# Editing an antibody against an ANTAR domain protein

The target is an ANTAR domain-containing protein from an Actinomycetota bacterium, possibly just one domain of it: MKSTHDDPTLPEDHDEIKREELEALEREVDGLKTALGTRTLIGKAIGLIIEREGVNETEAFEMLKTMSQHTNVRLRDVAARLAQEAQPAGKQEPEAPPP

The starting binder is an antibody Fv: VH: DVQLQESGPSLVKPSQTLSLTCSVTGDSVTNLPYSWIRKFPGNRLEYMGYVTYSGDTYYNPSLKSRISITRDTSKNQYYLDLNSVTTEDTATYYCANRAGSYWGQGTLVTVSA VL: DIVLTQSPATLSVTPGNSVSLSCRASQSVGKVLHWYQQKSHESPRLLIKFASTLESGIPSRFSGSGSGTDFTLSINSVETEDFGMYFCQQFIIDSYTFGGGTKLEIK

The two are predicted to dock like this:
Amino acid sequence: MKSTHDDPTLPEDHDEIKREELEALEREVDGLKTALGTRTLIGKAIGLIIEREGVNETEAFEMLKTMSQHTNVRLRDVAARLAQEAQPAGKQEPEAPPP
Amino acid sequence: DVQLQESGPSLVKPSQTLSLTCSVTGDSVTNLPYSWIRKFPGNRLEYMGYVTYSGDTYYNPSLKSRISITRDTSKNQYYLDLNSVTTEDTATYYCANRAGSYWGQGTLVTVSA
Amino acid sequence: DIVLTQSPATLSVTPGNSVSLSCRASQSVGKVLHWYQQKSHESPRLLIKFASTLESGIPSRFSGSGSGTDFTLSINSVETEDFGMYFCQQFIIDSYTFGGGTKLEIK
């Protein structure tokens, strides 16, 4: 009686499934790293807007979203640009008026 | 609680520098970003520029070659200098915080020969 | 530059009636728009911040609405102390402009 012609999964099939699972996990990790980088840039941009405008965090985020909409540029890219513009080498410092 | 008061000349001759002081009381001038705004005859408002918490400045591009905003934290004051004025700079000048919740009373400056 | 166009230029109203003032932006400003009142011989007074948030100390008969390019300031049951100039201001990061104003006067 017997024997079934349906074999259990072969070793190659198990290795293929494990490789596919590893590749899926690697893609998920890369996505999470990208998301973390974006969150960090947005946080820096929010802090710069708070300093410049004297607004709270929610208001600063609204201003950042509005800038993204106004320029038709992704939020991450607007945040990156603001973070770059805040680098010390390009800042203009206030001075007392000459006598 | 925060109070702002403009001071300076009411009459300036063409080609001179317009210099105004804003005195801040009730808080430190470093605790908010502060701005200068002016109102022309005919009710047109123009945003001139501001100084941030850290002392960085931003100027309206139409004024960038002529304007300077500075502050003296020991006196709790910030300043406007507008160079090379003409009769078109005649306006009421206001100091205000950047968010717009506190304003000085305004000072009329006339530019006339 | 972003141009703010306020209409009407003058609005006559009998006290007790309600009014709406318009501010239109030439490009989207999201909700980054303030409303100010300025009475004769006074400094501007902030009424509404971020399109719809009532500033502390401002009577609840004032309200703001809108987003993007079309904004409205509403005054429910206008009182005699409400007459004067009303300005909108946008302040997205690289642009800071005021509208031309609406004069609210007694009919």

Numbering is sequential along each chain. Antibody residues carry VH or VL, and all others belong to the target. Every structure and binding verdict here is computed, with no experiment behind it.

The site is mostly helical. VH faces a charged stretch at E51, R52 and E53. VL covers hydrophobic I49, V55, M63, M67 and L82, along with polar E59, E62, T66 and H70. Each round edits the parent, meaning the best design so far.

## Round 1: VH T57V + VL F50H

VH T57 has no lasting target contact, while VL F50 rests against V55, E59 and M63. What do valine and histidine do in their places?

Prediction: The variant is a poorer predicted binder, with no reliable pose. Polar histidine may suit V55 and M63 less well, though either edit could be responsible.

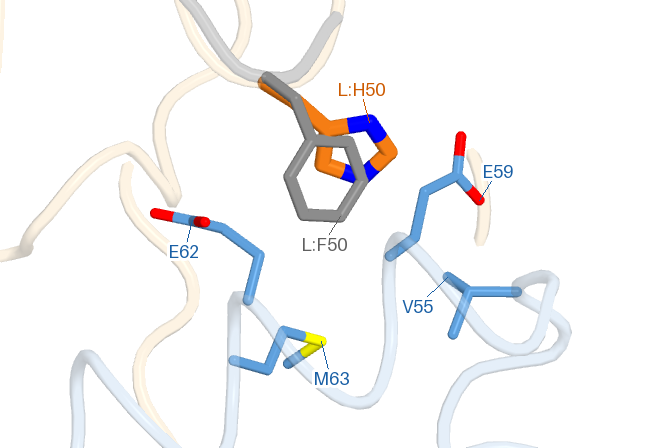
VL F50H overlaid on the parent's pose near V55, E59 and M63, with the old side chain gray, the new one orange and target residues blue. Dashes in these pictures mark polar contacts in a single prediction; the discussion ignores those that don't recur across predictions.

## Round 2: VL F50W

Can tryptophan take over the contacts VL F50 makes with V55, E59 and M63?

Prediction: This edit alone gives a poorer predicted binder that cannot be placed confidently. An aromatic ring is apparently not enough, and tryptophan may be too large.

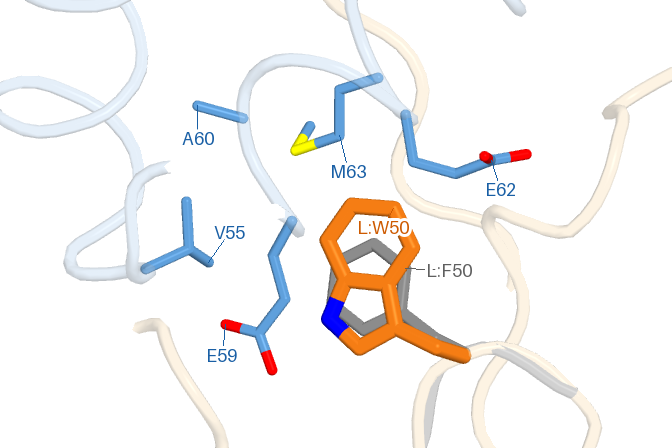
VL F50W overlaid on the parent's pose near V55, E59 and M63.

## Round 3: VH Y59F + VL I92W

VH Y59 makes no regular contact, and VL I92 lies against T66 and H70. How do phenylalanine and tryptophan fare?

Prediction: The result is a poorer predicted binder with an uncertain pose. Tryptophan might crowd the helix, but the edits are not tested separately.

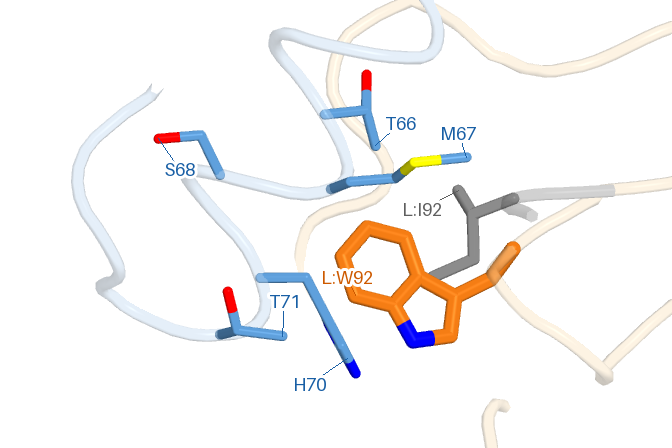
VL I92W beside T66, M67 and H70.

## Round 4: VL V29M + VL F91L

VL V29 grazes T66, and VL F91 presses on M63. What changes with methionine and leucine?

Prediction: Predicted binding is about the same, so the parent stays. VL M29 makes a backbone hydrogen bond with T66, but VL L91 only brushes M63 and VL F50 loses V55. Gain and loss may cancel.

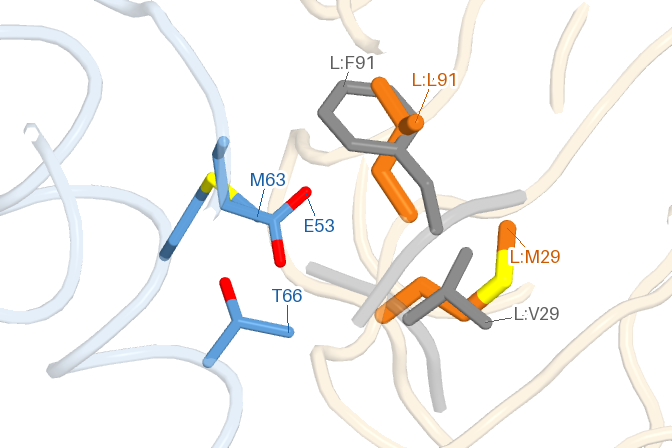
VL F91L and VL V29M with E53, M63 and T66.

## Round 5: VL V32Y + VL F91W

VL V32 nestles against E62, M63 and T66, and VL F91 also meets M63. What if both grow?

Prediction: Together they make a poorer predicted binder, without a dependable pose. Two larger side chains may overfill the space around M63.

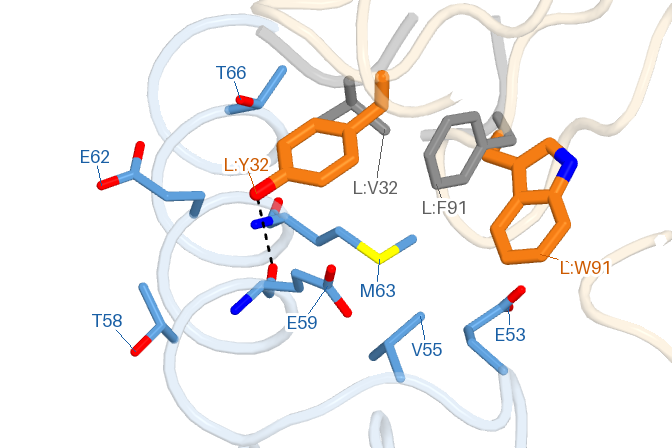
VL V32Y and VL F91W around E62, M63 and T66.

## Round 6: VL Y96I

VL Y96 hydrogen-bonds to E53. What happens with isoleucine, which has no hydroxyl?

Prediction: It is a comparable predicted binder, and the parent is kept. VL I96 holds no steady contact, suggesting that the bond to E53 is dispensable.

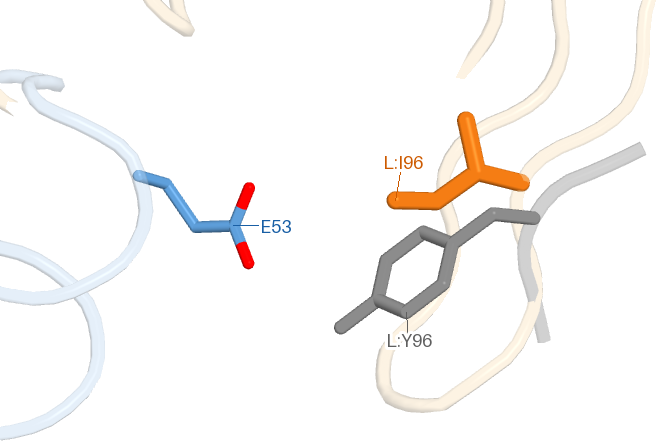
VL Y96I near E53.

## Round 7: VH V51F + VL F50N

VH V51 has no consistent target contact, whereas VL F50 covers V55, E59 and M63. How do phenylalanine and asparagine compare?

Prediction: A poorer predicted binder emerges, with no trustworthy pose. Asparagine offers little hydrophobic surface, though the added bulk in VH could also matter.

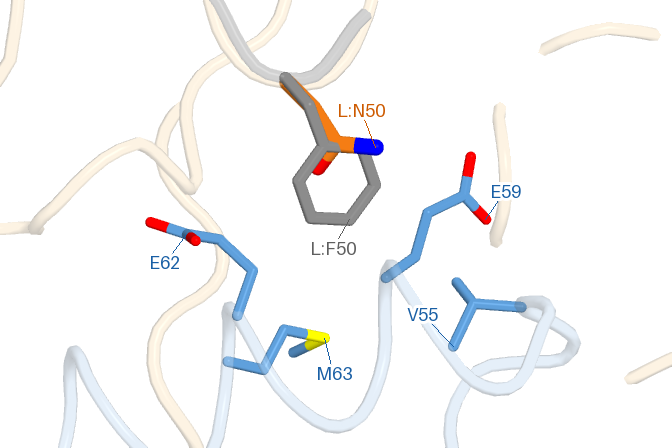
VL F50N overlaid on the parent's pose near V55, E59 and M63.

## Round 8: VH T52V + VL I93E

VH T52 hydrogen-bonds to E51 and leans on R52, while VL I93 sits against I49, M67 and L82. What comes of making the first nonpolar and the second charged?

Prediction: This pair is a poorer predicted binder, and its placement is unresolved. Valine lacks threonine's hydroxyl, and burying glutamate among hydrophobic residues is usually costly. Either could explain the drop.

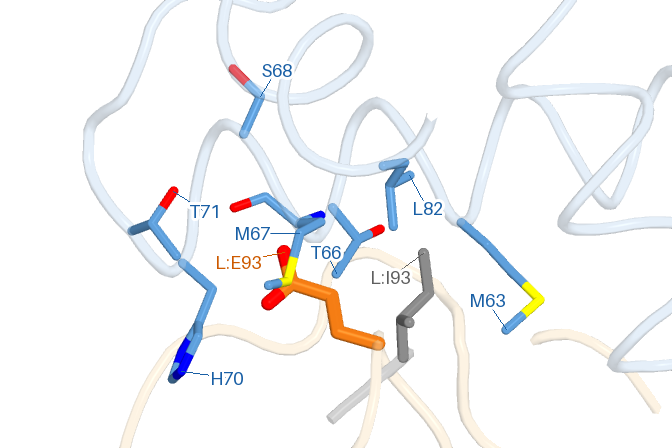
VL I93E overlaid on the parent's pose near M63, M67 and L82.

## Round 9: VH Y53S + VL F50R

VH Y53 rests on E51, and VL F50 on V55, E59 and M63. Can serine and arginine replace these rings?

Prediction: The design is a poorer predicted binder with no convincing pose. Arginine could in principle pair with E59, but may cover V55 and M63 badly. The serine's share is unknown.

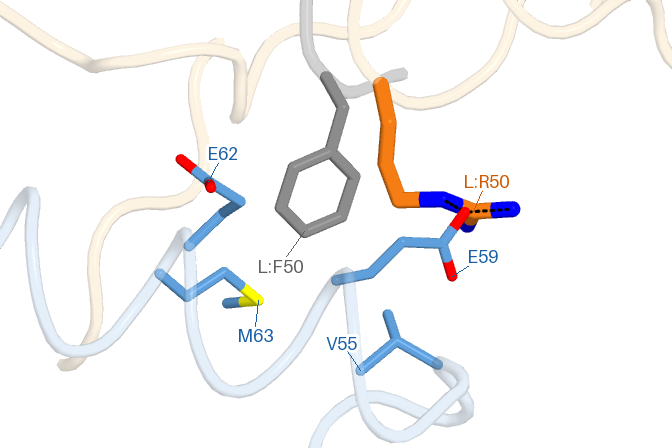
VL F50R among V55, E59, E62 and M63.

## Round 10: VL G30N

VL G30 just skims T66 and Q69. What does an asparagine side chain do here?

Prediction: The variant is a similar predicted binder and is not carried forward. VL N30 hydrogen-bonds to T66 and Q69 and packs against T66. Such bonds may merely replace bonds to water.

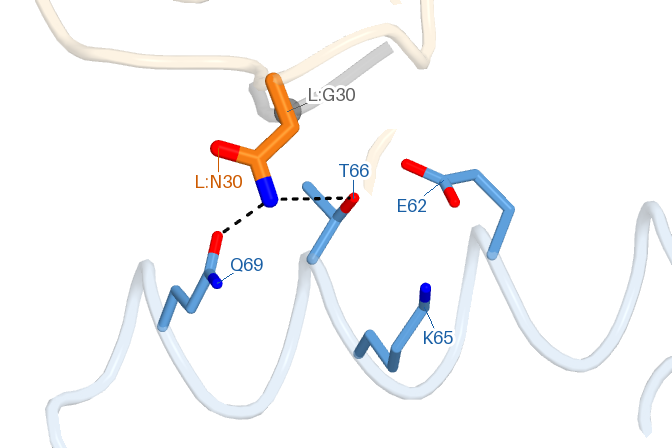
VL G30N beside T66 and Q69.

## Round 11: VH R98H + VL I93W

VH R98 forms a salt bridge with E53, and VL I93 contacts I49, M67 and L82. How do histidine and tryptophan perform?

Prediction: They yield a poorer predicted binder whose pose is unclear. Mostly neutral histidine probably forfeits the salt bridge, and tryptophan may not fit the hydrophobic patch.

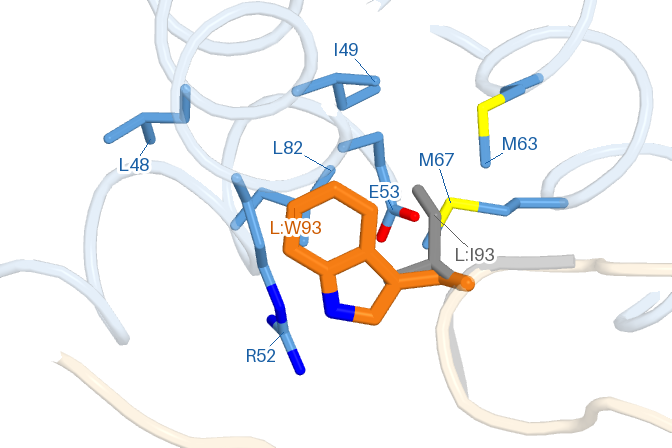
VL I93W near I49, M63, M67 and L82.

## Round 12: VL G30T

What about threonine at VL G30, where glycine lightly touches T66 and Q69?

Prediction: Threonine makes a poorer predicted binder, lacking a reliable pose. Since asparagine is tolerated, the trouble may be threonine's branching next to the backbone, which restricts loop shape.

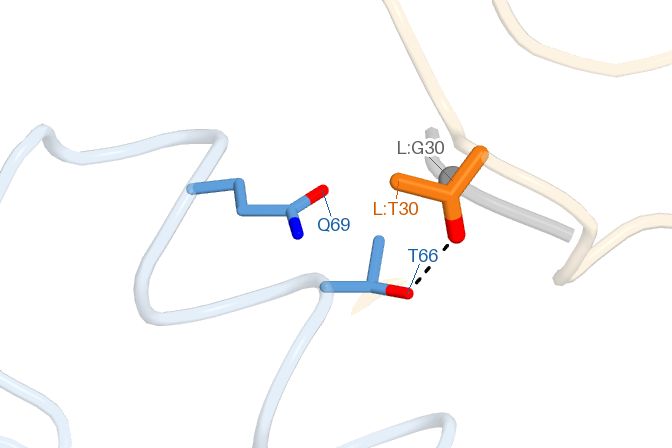
VL G30T beside T66 and Q69.

## Round 13: VH Y50G

VH Y50 lies against R52. What follows from removing its side chain?

Prediction: This is a better predicted binder and becomes the parent. VH G50 has no steady contact, but R52 gains a salt bridge with VL D94 while also coming near the like-charged VH R98. The freed space may let R52 settle differently.

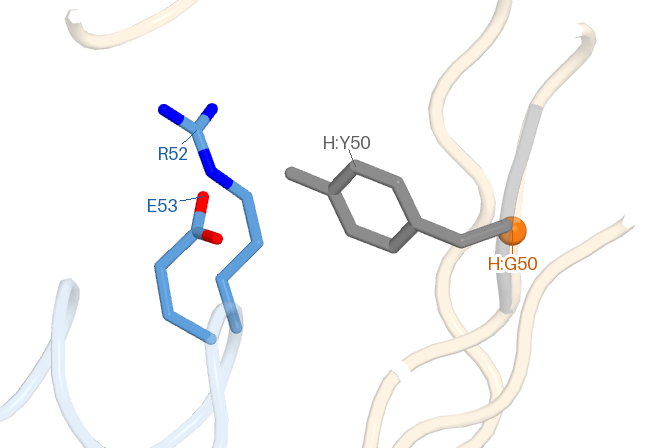
VH Y50G next to R52 and E53.

## Round 14: VH Y53T

In this parent, VH Y53 packs against E51 and G54. How does the smaller threonine do?

Prediction: The edit gives a better predicted binder and is kept. VH T53 only brushes E51, so the contacts do not explain the gain.

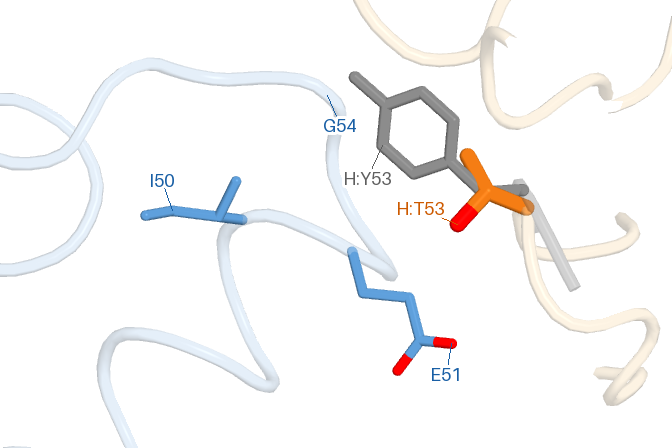
VH Y53T with target residues I50, E51 and G54.

## Round 15: VL K31S + VL L33F

VL K31 now only grazes E62 and T66, and VL L33 has no stable target contact. What do serine and phenylalanine change?

Prediction: The pair is a better predicted binder, and both edits carry forward. Contacts at these positions stay as they were. An effect on loop shape is possible, but neither edit can be singled out.

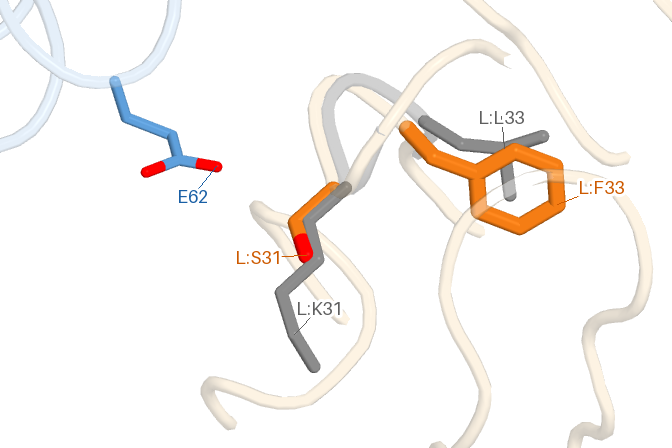
VL K31S and VL L33F with E62.

## Round 16: VH G50Y

VH G50 has no steady hold on the target. What happens if tyrosine returns?

Prediction: Predicted binding is roughly unchanged, so glycine stays. VH Y50 hydrogen-bonds to R52 and E53 and packs against R52. However, the pose shifts: VH T52 loses its packing with E51, VL I93 with M63, and VL S28 loses a backbone hydrogen bond to H70. These changes may balance, and glycine's earlier advantage seems to depend on the surrounding sequence.

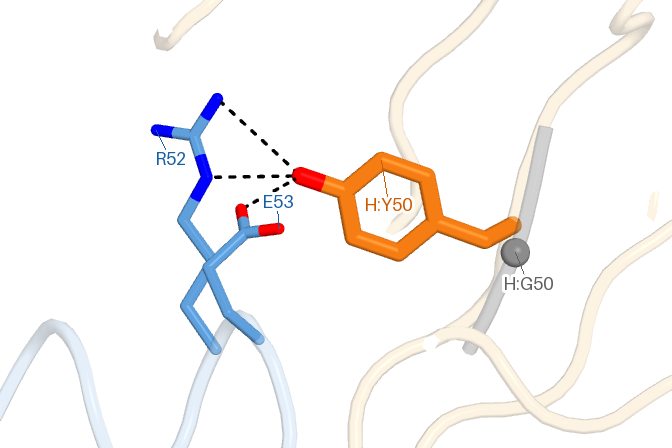
VH G50Y next to R52 and E53.

## Round 17: VL D94G + VL Y96T

VL D94 forms salt bridges with R52 and R81 but sits near the like-charged E85. VL Y96 hydrogen-bonds to E53. What is the effect of glycine and threonine?

Prediction: A better predicted binder results, and both edits are kept. VL G94 scarcely reaches R52, and VL T96 has no lasting contact. VH T53 gains a backbone-to-backbone hydrogen bond with E51, while VH S54 loses its backbone bond there and VL I92 leaves T66. Relief of repulsion from E85, or a small repositioning, may outweigh the lost bonds.

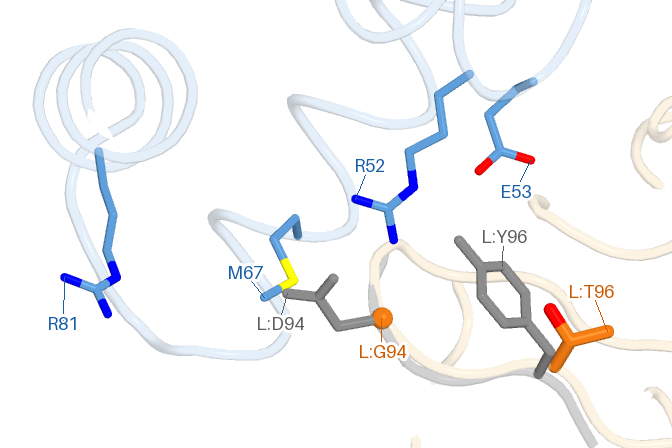
VL D94G and VL Y96T with R52, E53, M67 and R81.

## The resulting design

The best design carries VH Y50G + VH Y53T + VL K31S + VL L33F + VL D94G + VL Y96T. It is a far better predicted binder than the start, although its modelled interface is only moderately confident.

Its sequence is: VH: DVQLQESGPSLVKPSQTLSLTCSVTGDSVTNLPYSWIRKFPGNRLEYMGGVTTSGDTYYNPSLKSRISITRDTSKNQYYLDLNSVTTEDTATYYCANRAGSYWGQGTLVTVSA VL: DIVLTQSPATLSVTPGNSVSLSCRASQSVGSVFHWYQQKSHESPRLLIKFASTLESGIPSRFSGSGSGTDFTLSINSVETEDFGMYFCQQFIIGSTTFGGGTKLEIK

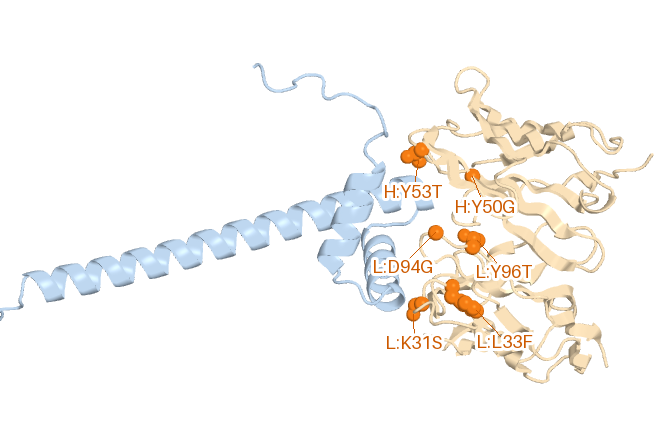
The whole complex, with the target pale blue, the binder pale orange and side chains that differ from the start as orange spheres.

## What this target wants

The predictions favor hydrophobic side chains of closely matched size around the target's methionines. VL F50 covers V55, E59 and M63, VL V32 and VL F91 also meet M63, and VL I93 reaches I49, M63, M67 and L82. Nearby, VL Q27 and VL I92 pack against H70, and VL S28 adds a backbone hydrogen bond.

Along the charged stretch, the favored design keeps a positive VH R98 paired with E53. VH P33, VH T52 and VH Y58 pack around R52, and the backbone of VH T53 bonds to E51. Small residues do well at VH 53, at VL 94 and VL 96 together, and, depending on context, at VH 50.

The predictions argue against replacing VL F50 or putting threonine at VL 30. Larger rings at VL 32, VL 91, VL 92 or VL 93, and charge at VL 93, also look risky, though that evidence comes from paired edits. Extra hydrogen bonds alone do not ensure better predicted binding: every improving round here shrinks at least one side chain while keeping the hydrophobic residues that meet M63 and M67.